# Editing a minibinder against a DUF2505 protein

A phenylalanine projects from a helix of the target, a DUF2505 domain-containing protein from Myxococcia, and meets two helices of a 68-residue minibinder. Every structure and outcome here is a model's prediction, not an experimental finding.

Target sequence: MPKLTINYSQDIETVYRFVTDVDVIKKRSESFGEKNIRIELDEAGGTKTITSTREIESDLPGFAKRLFNATNTIVERREWRDAGDKKTCKAHIDILKTPGSIDTNVTISPNGTGCTYDIEFEVTAKVPLIRKKLEEFVAKTTMEGVRDEHDYNQREIDSAG

Starting binder: DNMTPEELAAAFQPFLVLFERVARASLRRSGGSGRTKRKVRRLRREFIRAAENGDLAAALDVLIELDQ

Each trial edits the baseline, the best binder so far.

## Trial 1: Phe15Met and Arg28Tyr

On binder helix 1, Phe15 touches target Pro99, Val127 and Leu134; Arg28 meets target Phe32 and pairs with Asp148. The variant's affinity is estimated to be higher than the baseline's, and both edits carry forward. Met15 touches target Ile130, while Tyr28 keeps Phe32 and hydrogen-bonds to target Arg155. Either new contact could contribute.

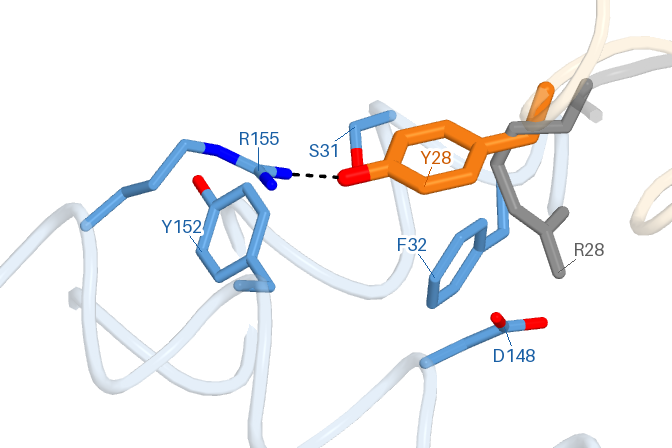
Arg28Tyr near target Phe32, Asp148 and Arg155, with the old side chain gray, the new orange and target residues blue. Throughout, dashed lines are the polar contacts of just the one model drawn; the text goes by what most predictions agree on, which may be fewer bonds.

## Trial 2: Ala10Trp and Glu20Val

In helix 1, Ala10 grazes target Pro99, and Glu20 touches target Ile56 and hydrogen-bonds to Ser58. The model suggests lower affinity, so the baseline stays. Trp10 bonds to the target's Lys97 backbone, but nonpolar Val20 cannot bond to Ser58, a loss that may outweigh the gain.

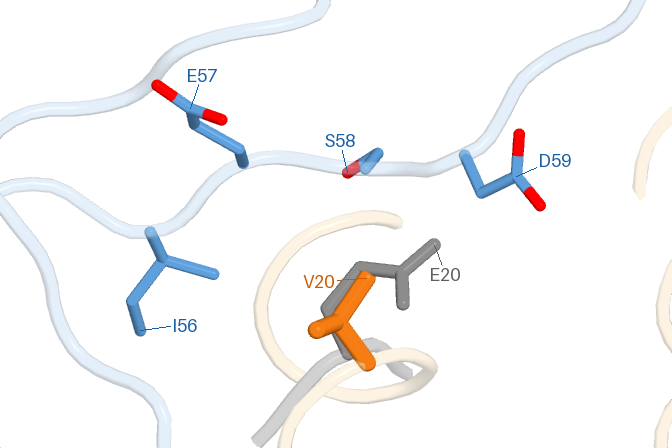
Glu20Val beside target Ile56 and Ser58.

## Trial 3: Leu16Phe and Arg21Lys

Midway along helix 1, Leu16 contacts target Ser58, Leu60 and Phe68; Arg21 contacts target Ile56 and Ile74. The modelled interface is plausibly as stable as before, and neither edit is kept. Both replacements retain those partners, probably because hydrophobicity and charge are conserved.

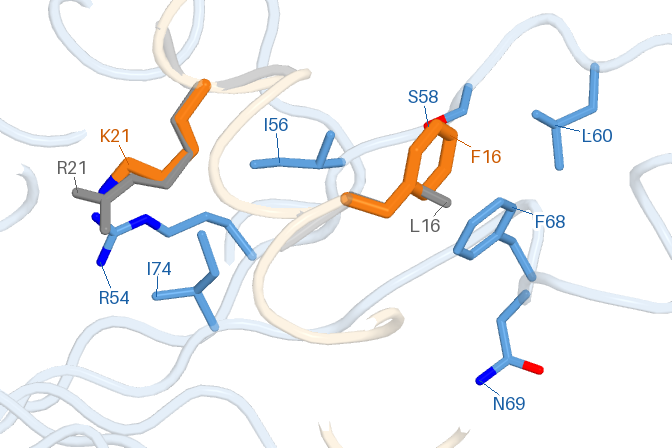
Leu16Phe and Arg21Lys among target Ile56, Leu60, Phe68 and Ile74.

## Trial 4: Ala51Ile and Leu56Phe

Ala51 in helix 2 rests against target Phe68, and Leu56 in helix 3 against target Val127 and Ile130. The expectation is that these edits greatly weaken binding, and both are dropped. Their partners are unchanged, so contacts alone explain little; the larger side chains may crowd snug sites.

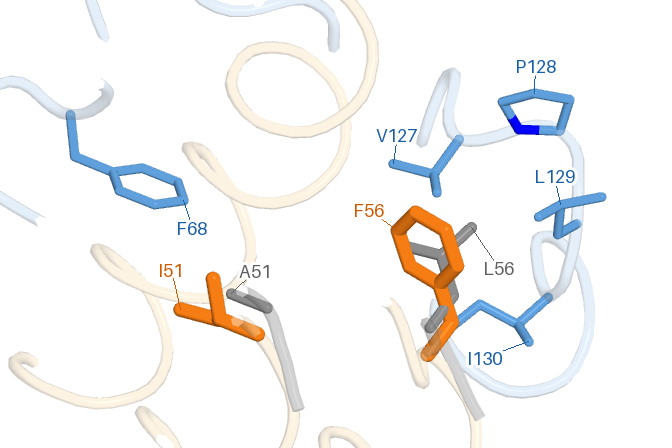
Ala51Ile and Leu56Phe with target Phe68, Val127 and Ile130.

## Trial 5: Gln13Tyr and Leu16Phe

Helix 1's Gln13 hydrogen-bonds to target Asn72 and the Asn69 backbone; Leu16 touches target Ser58, Leu60 and Phe68. Affinity is estimated to fall far below that of the baseline, which stays. Tyr13 bonds to both asparagines but loses the backbone bond, and Phe16 leaves Ser58. Since Phe16 is tolerated in trial 3, tyrosine is the likelier cause.

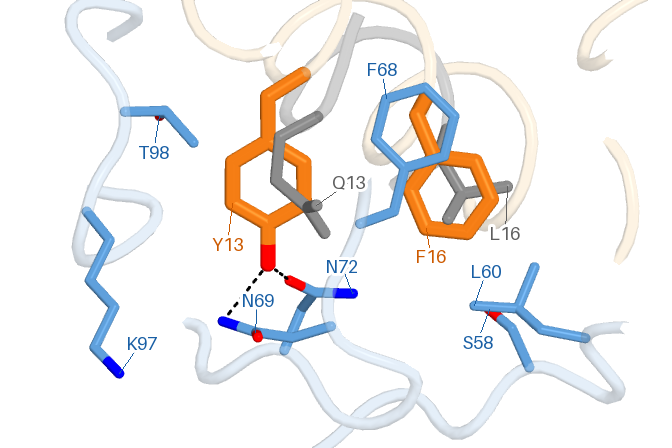
Gln13Tyr and Leu16Phe near target Phe68, Asn69 and Asn72.

## Trial 6: Val17Glu and Arg44Lys

Val17 in helix 1 lies against target Asn72 and Ile95, and Arg44 in helix 2 against target Asp59. The model suggests reduced affinity, and the pair is discarded. Glu17 bonds to Asn72 and pairs with target Lys97 but leaves Ile95; Lys44 bonds to Asp59's backbone. These bonds may not repay the cost of partly burying a charge.

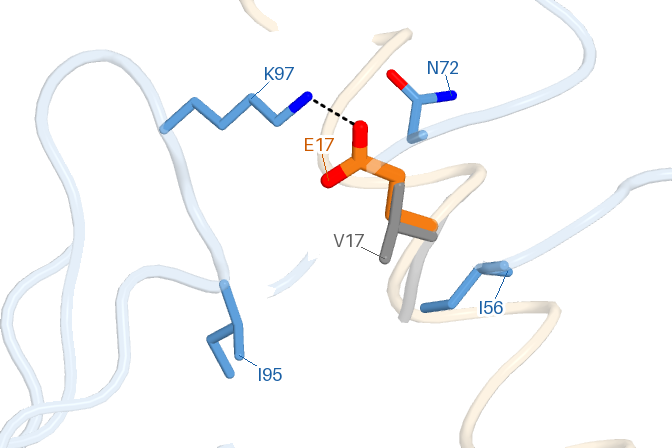
Val17Glu among target Asn72, Ile95 and Lys97.

## Trial 7: Val22Ser and Arg24Lys

On helix 1, Val22 touches target Phe137 and Thr141, while Arg24 bonds to the target backbone at Gly33 and Glu57. The predicted interface is plausibly just as stable, and the baseline stands. Ser22 makes little contact and Lys24 loses both bonds. A new bond from binder Arg21 to target Thr142 may compensate.

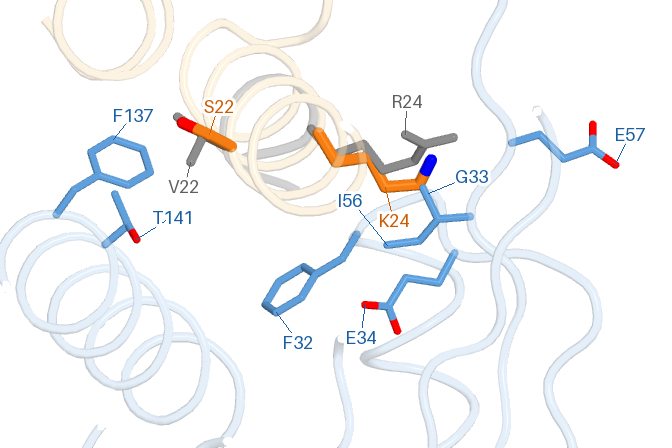
Val22Ser and Arg24Lys with target Gly33, Glu57, Phe137 and Thr141.

## Trial 8: Ala51Tyr and Leu63Val

Ala51 faces target Phe68, and Leu63 in helix 3 faces target Phe137. The edits are expected to weaken binding and are not kept. Tyr51 adds target Leu67 and Val63 retains Phe137, but binder Gln13 and Phe47 lose Phe68. Bulk at position 51 may disturb its neighbours.

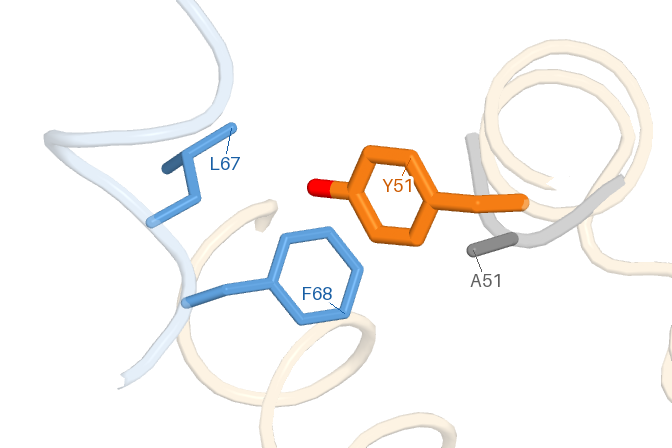
Ala51Tyr beside target Leu67 and Phe68.

## Trial 9: Asp1Gln and Phe12Asp

The binder's terminal Asp1 skims target Leu129, and Phe12 in helix 1 leans on target Phe68. Estimated affinity is lower, so the baseline remains. Gln1 stays peripheral and Asp12 still meets Phe68, though a carboxylate probably suits that ring poorly.

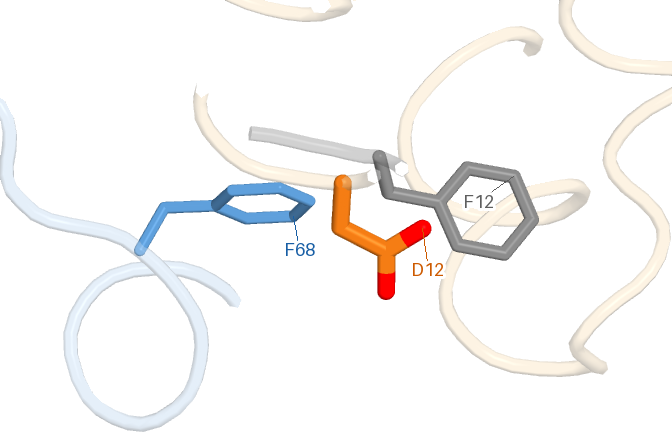
Phe12Asp next to target Phe68.

## Trial 10: Arg29Lys and Asp67Ala

Arg29 in helix 1 forms salt bridges with target Glu144 and Asp148. Asp67 in helix 3 pairs with target Lys140 and touches Phe137 and Thr141. The model suggests much lower affinity, and both edits are dropped. Lys29 keeps only Asp148, and Ala67 only Phe137. Lost charge pairing may matter in this baseline.

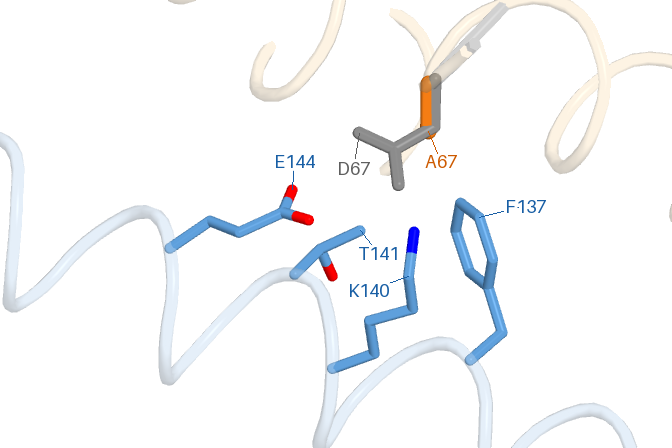
Asp67Ala near target Phe137, Lys140 and Thr141.

## Trial 11: Leu60Ser and Asp67Phe

In helix 3, Leu60 nestles among target Ile130, Lys133, Leu134 and Phe137, while Asp67 pairs with target Lys140. The modelled interface is plausibly far less stable, leaving the baseline in place. Ser60 retains only Phe137, and Phe67 touches Lys140 without a salt bridge. Lost hydrophobic packing and lost charge pairing could both contribute.

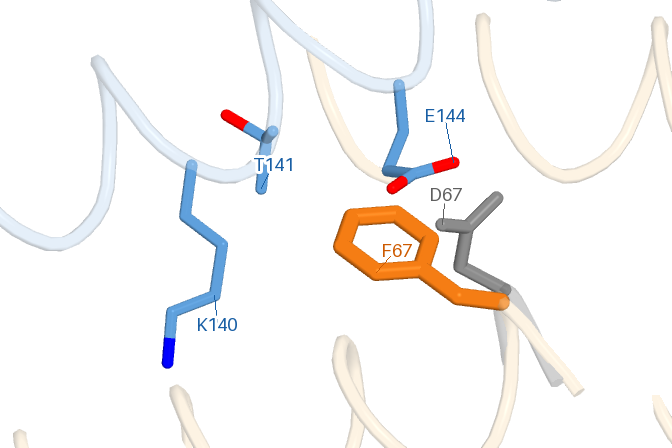
Asp67Phe near target Lys140, Thr141 and Glu144, with the old binder superimposed on the new pose.

## Trial 12: Leu16Val and Arg21Tyr

Leu16 meets target Ser58, Leu60 and Phe68; Arg21 touches target Ile56 and Ile74 near the like-charged Arg54. Binding is expected to stay about the same, and neither edit carries forward. Val16 loses Ser58, while Tyr21 adds target Phe32 and a hydrogen bond to Glu34. Gains and losses may cancel.

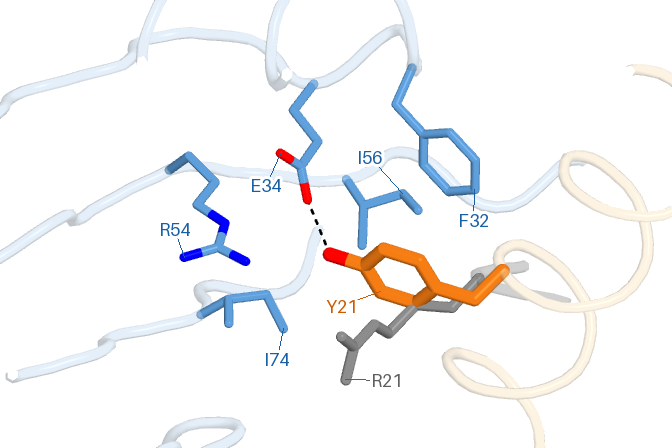
Arg21Tyr among target Phe32, Glu34, Arg54 and Ile56.

## Trial 13: Tyr28Ser and Phe47Met

Tyr28 engages target Phe32 and Arg155, and Phe47 in helix 2 touches target Phe68. Affinity is estimated to be lower than the baseline's, so the pair is set aside. Ser28 has no lasting contact and Met47 only brushes Phe68. Losing either ring could explain the decline.

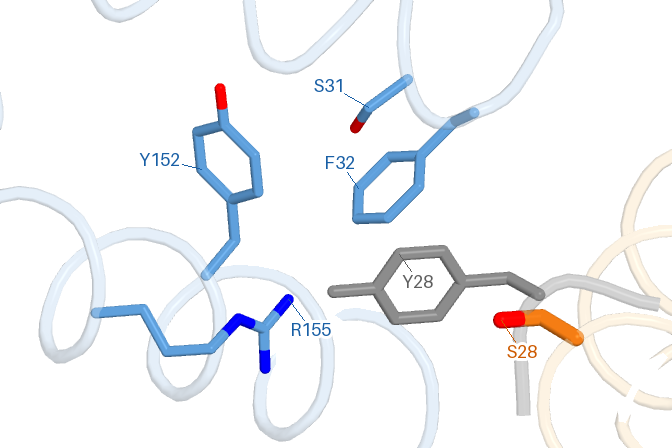
Tyr28Ser near target Phe32 and Arg155.

## Trial 14: Ala11Leu and Val17Ile

On helix 1, Ala11 touches target Val127, and Val17 touches target Asn72 and Ile95. The model suggests lower affinity, and the baseline holds. Leu11 scarcely meets Val127, Ile17 keeps its partners, and binder Met3 loses target Pro128. Extra bulk may shift the helix.

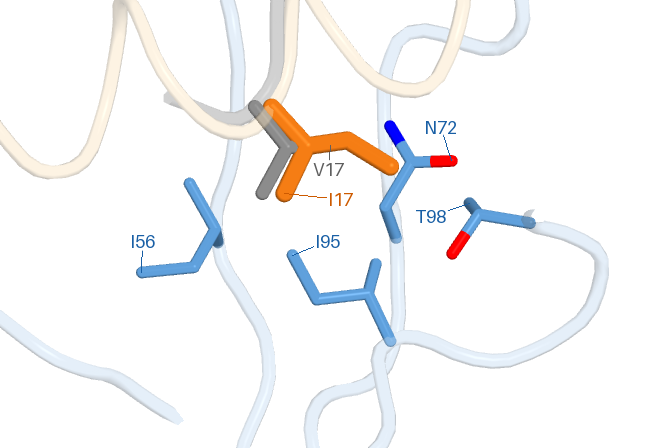
Val17Ile beside target Asn72 and Ile95.

## Trial 15: Pro14Phe and Tyr28Arg

Pro14 in helix 1 touches only target Thr98; Tyr28 meets target Phe32 and Arg155. The predicted interface is plausibly more stable, and this variant becomes the baseline. Phe14 reaches target Ile95, Thr98, Pro99, Gly100, Ala125, Leu134 and Val138, while Arg28 regains its salt bridge to target Asp148. The ring probably fills a largely hydrophobic pocket, and removing proline may steady the helix, though neither edit is tested alone.

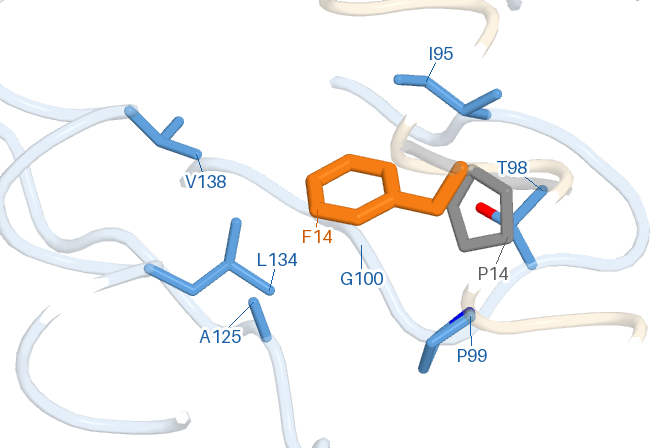
Pro14Phe among target Ile95, Pro99, Ala125, Leu134 and Val138.

## Trial 16: Arg29Lys and Asp67Ala

In the new baseline, Arg29 still pairs with target Glu144 and Asp148, and Asp67 with target Lys140. The edits are expected to leave binding about unchanged and are not adopted. The Glu144 and Lys140 bridges vanish as in trial 10, so those contacts do not explain the different outcome. The new baseline may depend on them less.

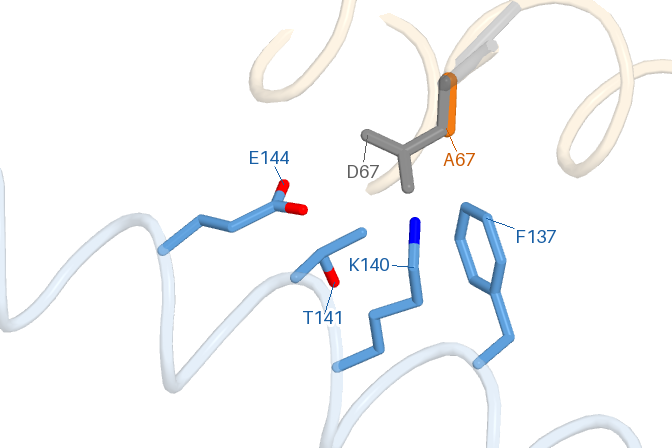
Asp67Ala with target Phe137, Lys140 and Glu144.

## The resulting design: Pro14Phe and Phe15Met

The best design comes from trial 15 and is predicted to bind far better than the starting binder. With Arg28 restored, it differs only at positions 14 and 15.

Final binder: DNMTPEELAAAFQFMLVLFERVARASLRRSGGSGRTKRKVRRLRREFIRAAENGDLAAALDVLIELDQ

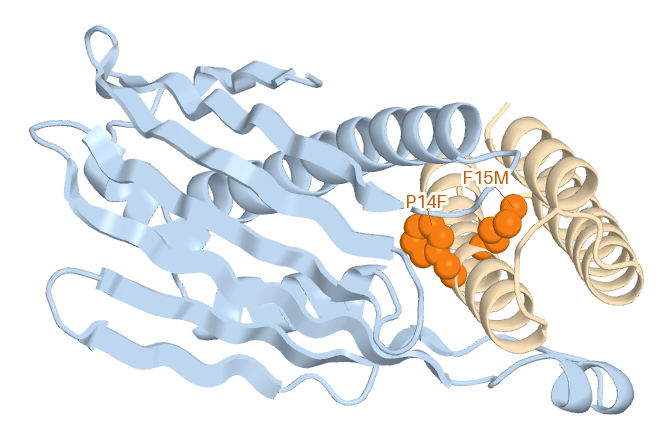
The final complex, with the target pale blue, the binder pale orange and side chains that differ from the start as orange spheres.

## What this target wants

The predictions favor a hydrophobic centre: binder Phe14 in the pocket by target Ile95, Leu134 and Val138, with binder Met15 and Leu60 against target Ile130. Around target Phe68, they favor aromatic rings at binder positions 12 and 47 and a small alanine at 51. Binder Gln13, Val17 and Glu20 also appear worth keeping.

Binder positions 16, 21, 22 and 24 tolerate some paired changes, while the value of salt bridges from 29 and 67 depends on the rest of the design. Because edits come in pairs, individual blame is uncertain, but the predictions disfavor added bulk at 11, 13, 17, 51 and 56, acidic residues at 12 and 17, and serine at 28 and 60.